The starting design was a 114-residue nanobody modelled against methylmalonyl-CoA epimerase from Chloroflexota. All structures and effects on binding described here were computed, so they are plausible estimates rather than measurements.

Target sequence: MGIEGLLKVGIAVKDLEEAKRLFGQVFGLASEGEDTYEPLSMRYSLSSLGNMLLELIQPTGPEGPIARFIKNHGEGLQHICFTVSDIEEVMKQLKQQGIEFVPESPFELDAAFGRAKFAFARPRAFNGVIVEFVEVVRPAA

Starting nanobody: QVQLQESGGGLVQAGGSLRLSCAASGSNLGTYFVGWYRQAPGKQREFVAISFGTSTSYAGSVKGRFTISRDNAKNTVYLQMNSLEPEDTAVYYCNVANVYDDYWGQGTQVTVSA

The predicted pose of the binder on its target:
């Protein structure tokens, strides 16, 4: 089994507070959670939209993939994230088609939505779009 | 633009220990996945261990025996390998990657004799 659904869409922005006000005013999408994720040098805001999340993401410094995206492309859609039922099998099938991942094996961590495994497909495989895959191993209580 | 140099491999008897090092130059490791992979003769490269931020993950075959660590001030990644077994024999590669970059060292040979 492959893709189960669209979990989130990530939008790279230069000013998180300005973006939060805009999306809140225009679409009624209030921030439901914010945090800083130091390993990627990013600060983000999450809003629920149906059964998926909208993630607004600001870099916290000149390094990391969000800062690099904005430098090369400006603000915009930076990644999409799919939920999958068996990330190892999905990655095996996609690797056979020549798709590259980072990390090459899924990384497991605790996220807001539960214990999860994840990996990113490199953007050259998908017309410049970073595609994230997530398997939720143990949902949040 | 990141250059990686592994060291610490060698010949060791089963039950022994080795510590691998991977020194990085050219860029700060702080926003990268850093990890170790290995390749035995005639086999595909396989995952060993990975570190990202303060989190780590291990292949099931090495969990409890191997420990990945990093020293961001020294820009260096380590793999402590304890209770080595002959099936751990392989060339071990250091990897530093994010969605845009993918850097590999040239590898260091680990040979575990029975």

Numbering is sequential along each chain, with no antibody scheme. The binder's CDR1 set F33 into a hydrophobic patch formed by target V102, P103, F107, F118 and F120, while CDR2 gathered around target F107. CDR3 ran past target R68 and R122, and framework R45 made a salt bridge with target E104. Each trial altered the best design so far, which I call the template.

Trial 1 made T54G in CDR2, and predicted affinity showed no departure from the template. Neither threonine nor glycine held a steady contact with the target, so removing the side chain probably cost little. The template kept T54.

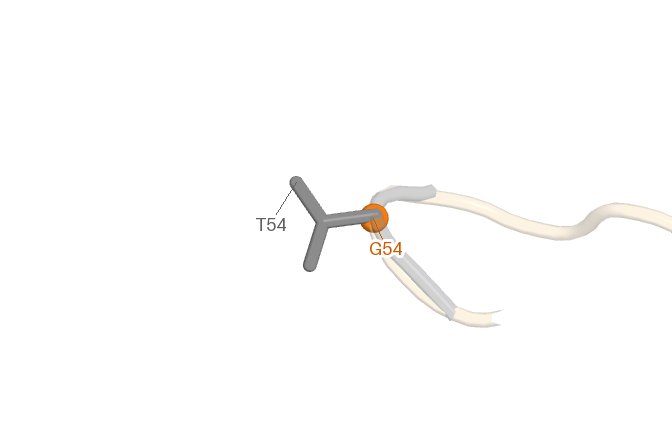
T54G, with the old side chain gray and the new one orange; target residues, blue in these close-ups, are too distant to appear here. Throughout, dashed lines are the polar contacts of just the one model drawn; some don't hold up in repeat predictions, and the text doesn't count them.

In trial 2, modelled binding after G53F in CDR2 and V99E in CDR3 was reduced. F53 lay against target P39 and L40, where glycine had only grazed P39. V99 had nestled against target V102, F120 and I130, with a backbone hydrogen bond to R122. E99 kept only I130, adding target P65 and a salt bridge to R68. A carboxylate may suit that greasy site poorly, but either substitution could have been responsible.

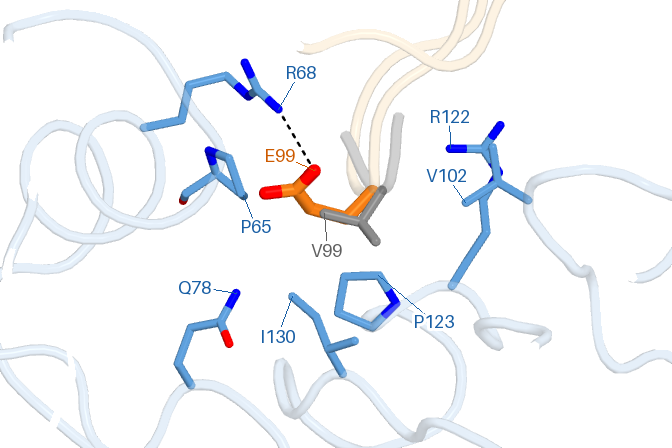
V99E with target P65, R68, V102, R122 and I130.

Bearing T56R in CDR2 and V99I, the trial 3 binder was predicted to bind with unchanged strength. T56 had only brushed target F107, and arginine found no lasting partner. Isoleucine, hydrophobic and beta-branched like valine, preserved the contacts at 99 and added target P123. Neither change was carried forward.

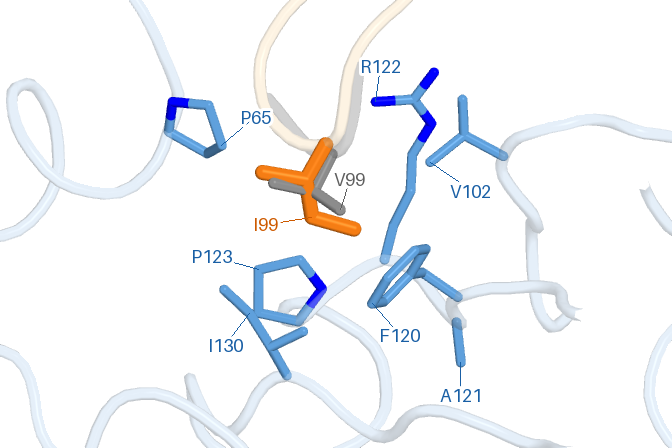
V99I with target V102, F120, R122, P123 and I130.

Trial 4 made D101N in CDR3, and computed affinity declined from the template. Aspartate had formed a salt bridge with target R68 and a backbone hydrogen bond to R122. Asparagine, similar in size but neutral, lost both and merely skimmed R122. This lone substitution suggested that a negative charge helped seat the loop beside the two arginines.

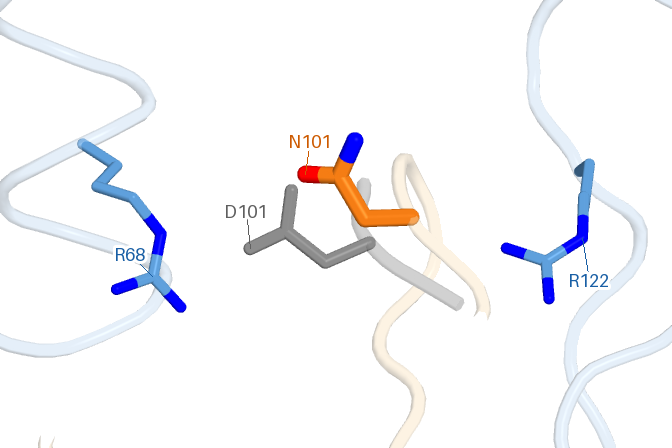
D101N with target R68 and R122.

Expected binding after G53W and V99W, in trial 5, was reduced. W53 rested on target P39. W99 retained target F120 and I130 and reached P65, but gave up V102 and the backbone hydrogen bond to R122. An indole may have been too bulky for the valine's place, although the loss of G53 again offered a second explanation.

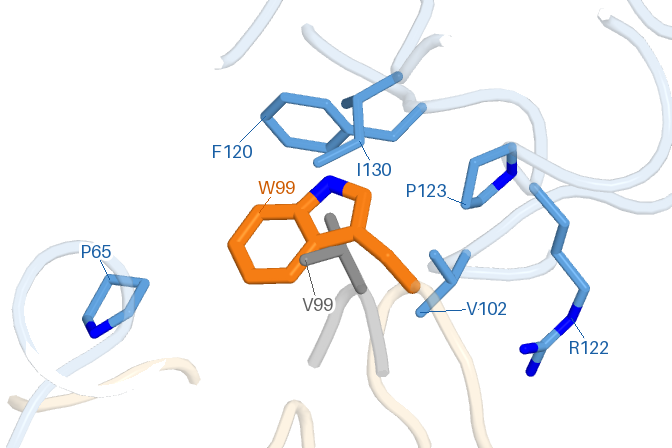
V99W with target P65, V102, F120, R122 and I130.

With G53P and the CDR3 substitution Y100F, the trial 6 binder was predicted to bind far less strongly. P53 met target P39, which neighbouring binder F52 lost. Y100 had leaned on target P65, R68 and P123, whereas phenylalanine held only R68. Proline may have restricted a backbone shape that glycine allowed, but its effect could not be separated from that of the missing hydroxyl.

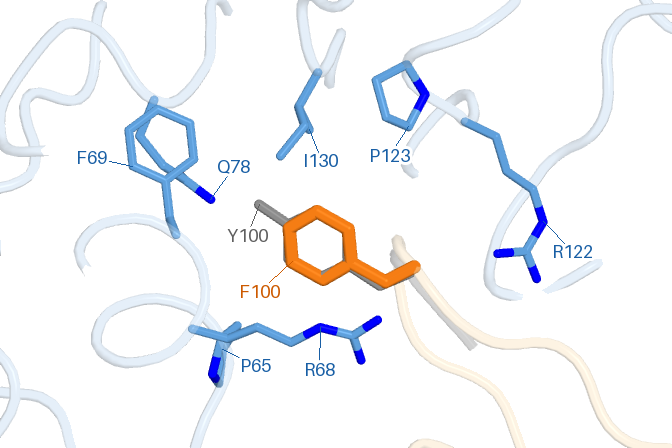
Y100F with target P65, R68, F69 and P123.

Trial 7 paired N28L in CDR1 with I50L in CDR2, and predicted affinity stayed level with the template. L28 lost a glancing contact with target E63, while L50 covered target P103 and F107 just as isoleucine had. Either aliphatic shape apparently served at 50, and the template stood.

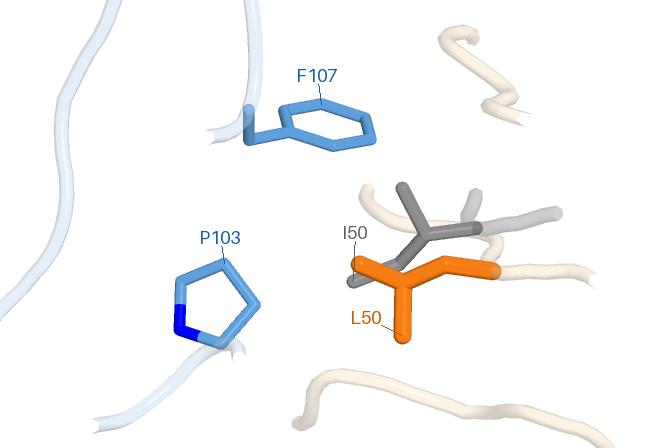
I50L with target P103 and F107.

In trial 8, computed binding after N98H in CDR3 was weaker. Histidine kept the backbone hydrogen bond to target R122, so the cause seemed indirect. Binder R45 lost its salt bridge with target E104, and binder F52 came away from target Y37 and P39. New packing by binder T31, Y32 and Y100 apparently did not compensate.

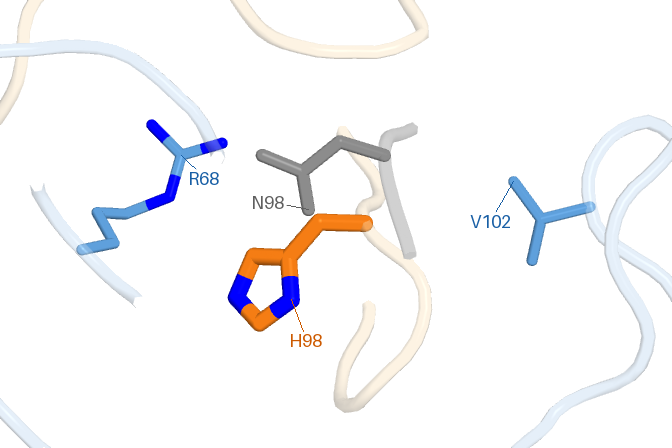
N98H with target R68 and V102.

Carrying F33N in CDR1 together with D101N, the trial 9 binder was expected to bind far less strongly. It could not be placed reliably on the target, leaving no new contacts to interpret. Since D101N alone had done less damage, putting a small polar amide in place of the ring in the hydrophobic patch probably added substantially to the loss.

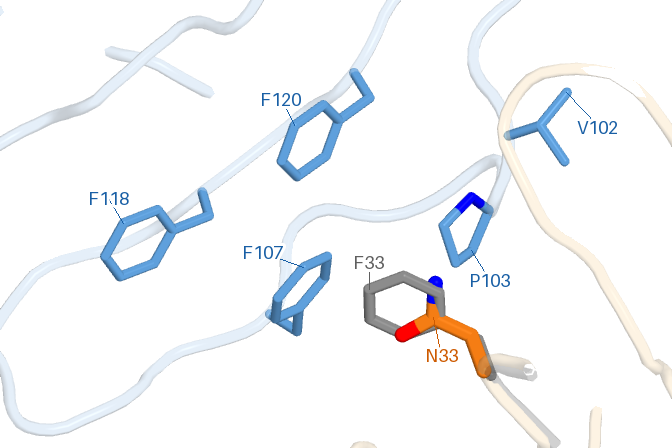
F33N with target V102, P103, F107, F118 and F120.

Trial 10 combined T56S in CDR2 with A97P in CDR3, and modelled affinity fell below the template's. The local contacts did not explain this, since S56 still brushed target F107 and P97 still sat against target V102. Elsewhere, CDR1 gained contacts while binder I50, F52 and Y100 lost target P103, P39 and P65, respectively. Proline may have shifted how the loops sat.

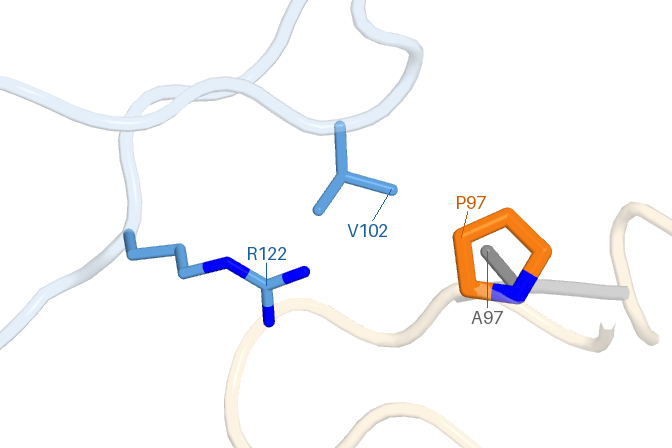
A97P with target V102 and R122.

After S55D in CDR2 and Y100D, predicted binding in trial 11 was about the same. D55 kept serine's contact with target F107 and added L109. D100 surrendered the tyrosine's packing and only skirted target R68, R122 and P123. A negative charge near the arginines, or the extra contact at 55, may have offset the missing ring. The starting design remained the template.

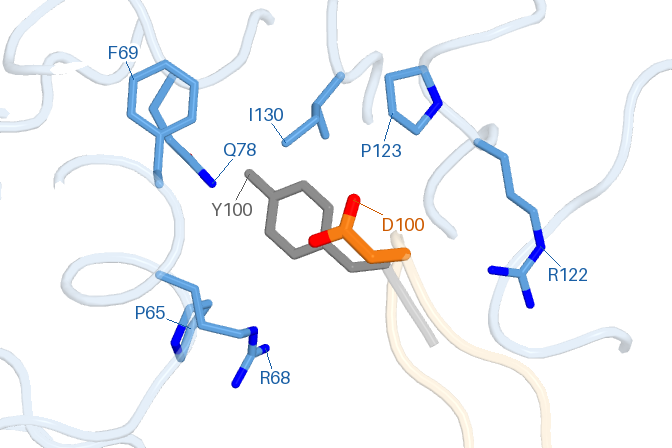
Y100D with target P65, R68, R122 and P123.

Bearing S57Q in CDR2, the trial 12 binder was predicted to bind more strongly. Serine had simply rested against target F107. Glutamine kept that contact, added target E108 and hydrogen-bonded to the backbone of P106 and E108. Its longer side chain presumably brought an amide, both donor and acceptor, within reach of the strand's exposed backbone. This design became the template.

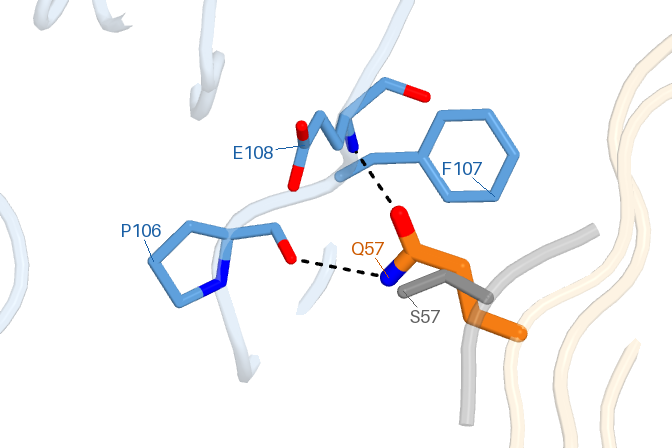
S57Q with target P106, F107 and E108.

Trial 13 added F33Y and Y100F, and computed affinity dropped far below the new template's. In that template, F33 touched target V102, P103 and F107, and tyrosine lost F107. F100 kept target P65 and R68 and gained F69 and I130, so broader packing there did not rescue the pair. Burying a hydroxyl at 33 may have been costly, as may removing one at 100.

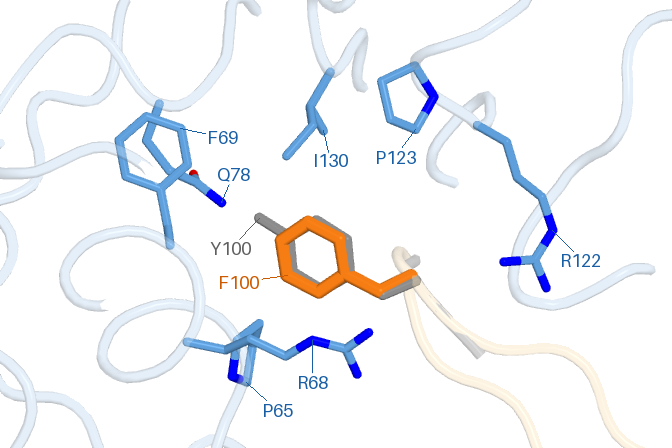
Y100F with target P65, R68, F69 and I130.

Modelled binding after A97E in CDR3, in trial 14, was essentially unchanged. Alanine had scarcely reached target V102 and R122, whereas glutamate lay against the first and formed a salt bridge with the second. The cost of stripping water from the carboxylate may have cancelled the benefit of the ion pair. The template kept A97.

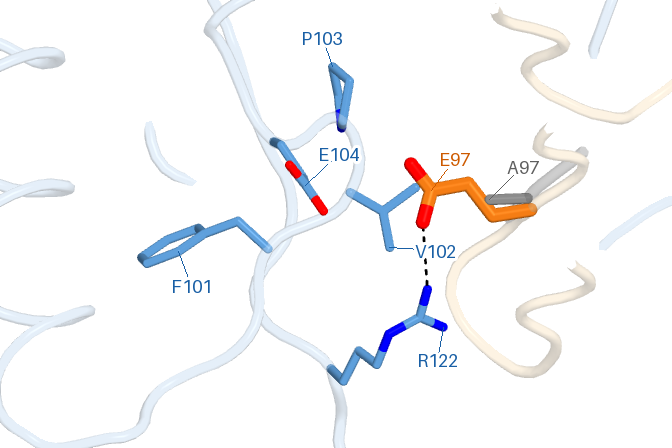
A97E with target V102, E104 and R122.

With S27D and F33Y, both in CDR1, the trial 15 binder was expected to bind less strongly. S27 had lightly touched target E63, and aspartate put a like charge beside it. Y33 retained target V102, P103 and F107 this time. Charge repulsion and a hydroxyl in a nonpolar patch were both plausible causes, and the pair was dropped.

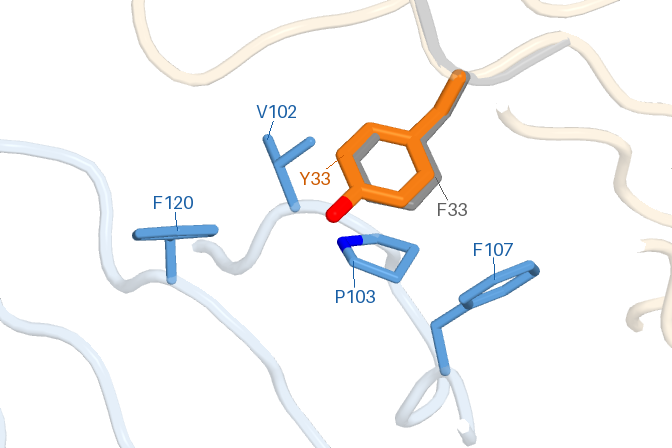
F33Y with target V102, P103, F107 and F120.

Trial 16 made F52W in CDR2 and N98Y in CDR3, and predicted affinity improved over the template. W52 kept target L40 and F107 and exchanged Y37 and P39 for F118. Y98 retained the backbone hydrogen bond to target R122 and added P65. Binder T31 and Y32 engaged target R68, while binder Y100 lost its packing and D101 its salt bridge. The larger indole may have filled the aromatic patch better, but neither substitution was tested alone. Both entered the template.

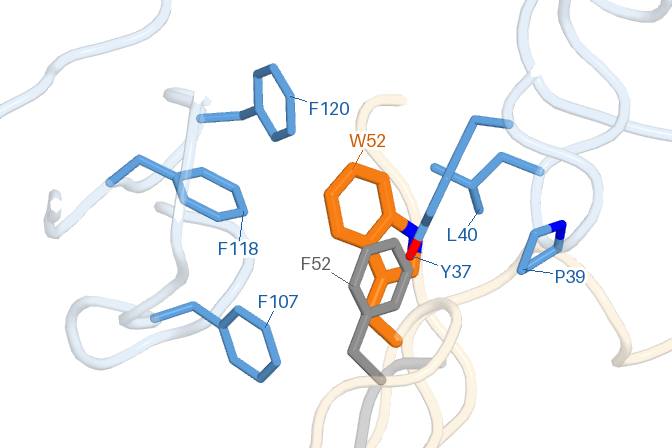
F52W with target Y37, P39, L40, F107 and F118.

In trial 17, computed binding after G30R in CDR1 and the reversion Y98N was stronger. Glycine had only grazed target P39. Arginine hydrogen-bonded to target S41 and the backbone of E38 and P39, and made a salt bridge with E63. N98 kept the tyrosine's contacts, and binder Y100 returned to target P65 and R68 as T31 and Y32 of the binder withdrew from them. The arginine's polar network offered a plausible explanation, though the reversion may also have contributed. Both changes were kept.

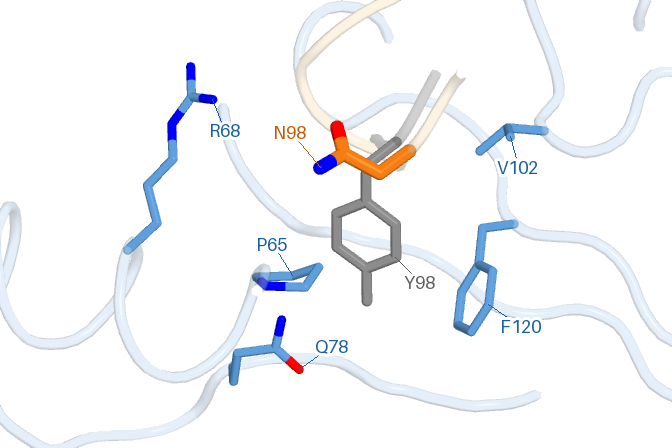
Y98N with target P65, R68, Q78, V102 and F120.

That design was the best overall. It differed from the start by G30R, F52W and S57Q, had a confidently modelled interface, and was predicted to bind far better than the starting nanobody.

Final nanobody: QVQLQESGGGLVQAGGSLRLSCAASGSNLRTYFVGWYRQAPGKQREFVAISWGTSTQYAGSVKGRFTISRDNAKNTVYLQMNSLEPEDTAVYYCNVANVYDDYWGQGTQVTVSA

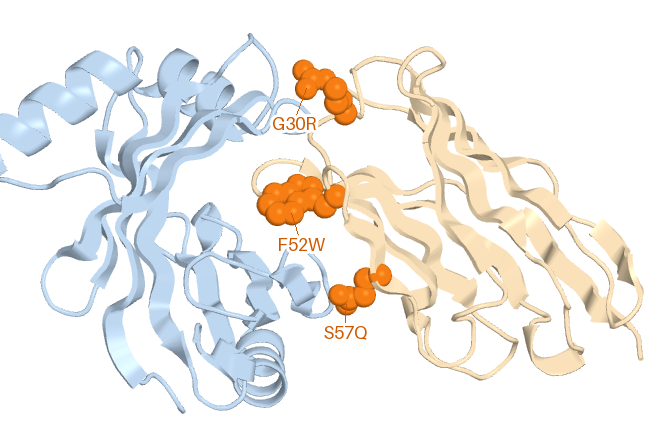
The whole final complex, with the target pale blue, the binder pale orange and side chains that differ from the start as orange spheres.

For this target, the predictions favored a hydrophobic centre with long polar side chains at its rim. The centre was binder F33, isoleucine or leucine at 50, a large aromatic such as tryptophan at 52, and valine or isoleucine at 99, together covering target L40, V102, P103, F107, F118, F120 and I130. At the rim, glutamine at 57 reached the target's backbone and gave the only gain traced to a single substitution. Arginine at 30, which arrived with the return of N98, engaged the target's E38 to S41 stretch and E63. Aspartate at 101 suited target R68 and R122, although the R68 salt bridge was not indispensable. The best design also retained CDR3's backbone hydrogen bonds to target R122, and salt bridges from binder D102 to R122 and from binder R45 to target E104.

The predictions argued directly against D101N and N98H in the binder. On the weaker evidence of paired substitutions, they also disfavored polar groups at 33, bulky residues or proline in place of G53, glutamate or tryptophan at 99, proline at 97, phenylalanine at 100, and an acid at 27 beside target E63.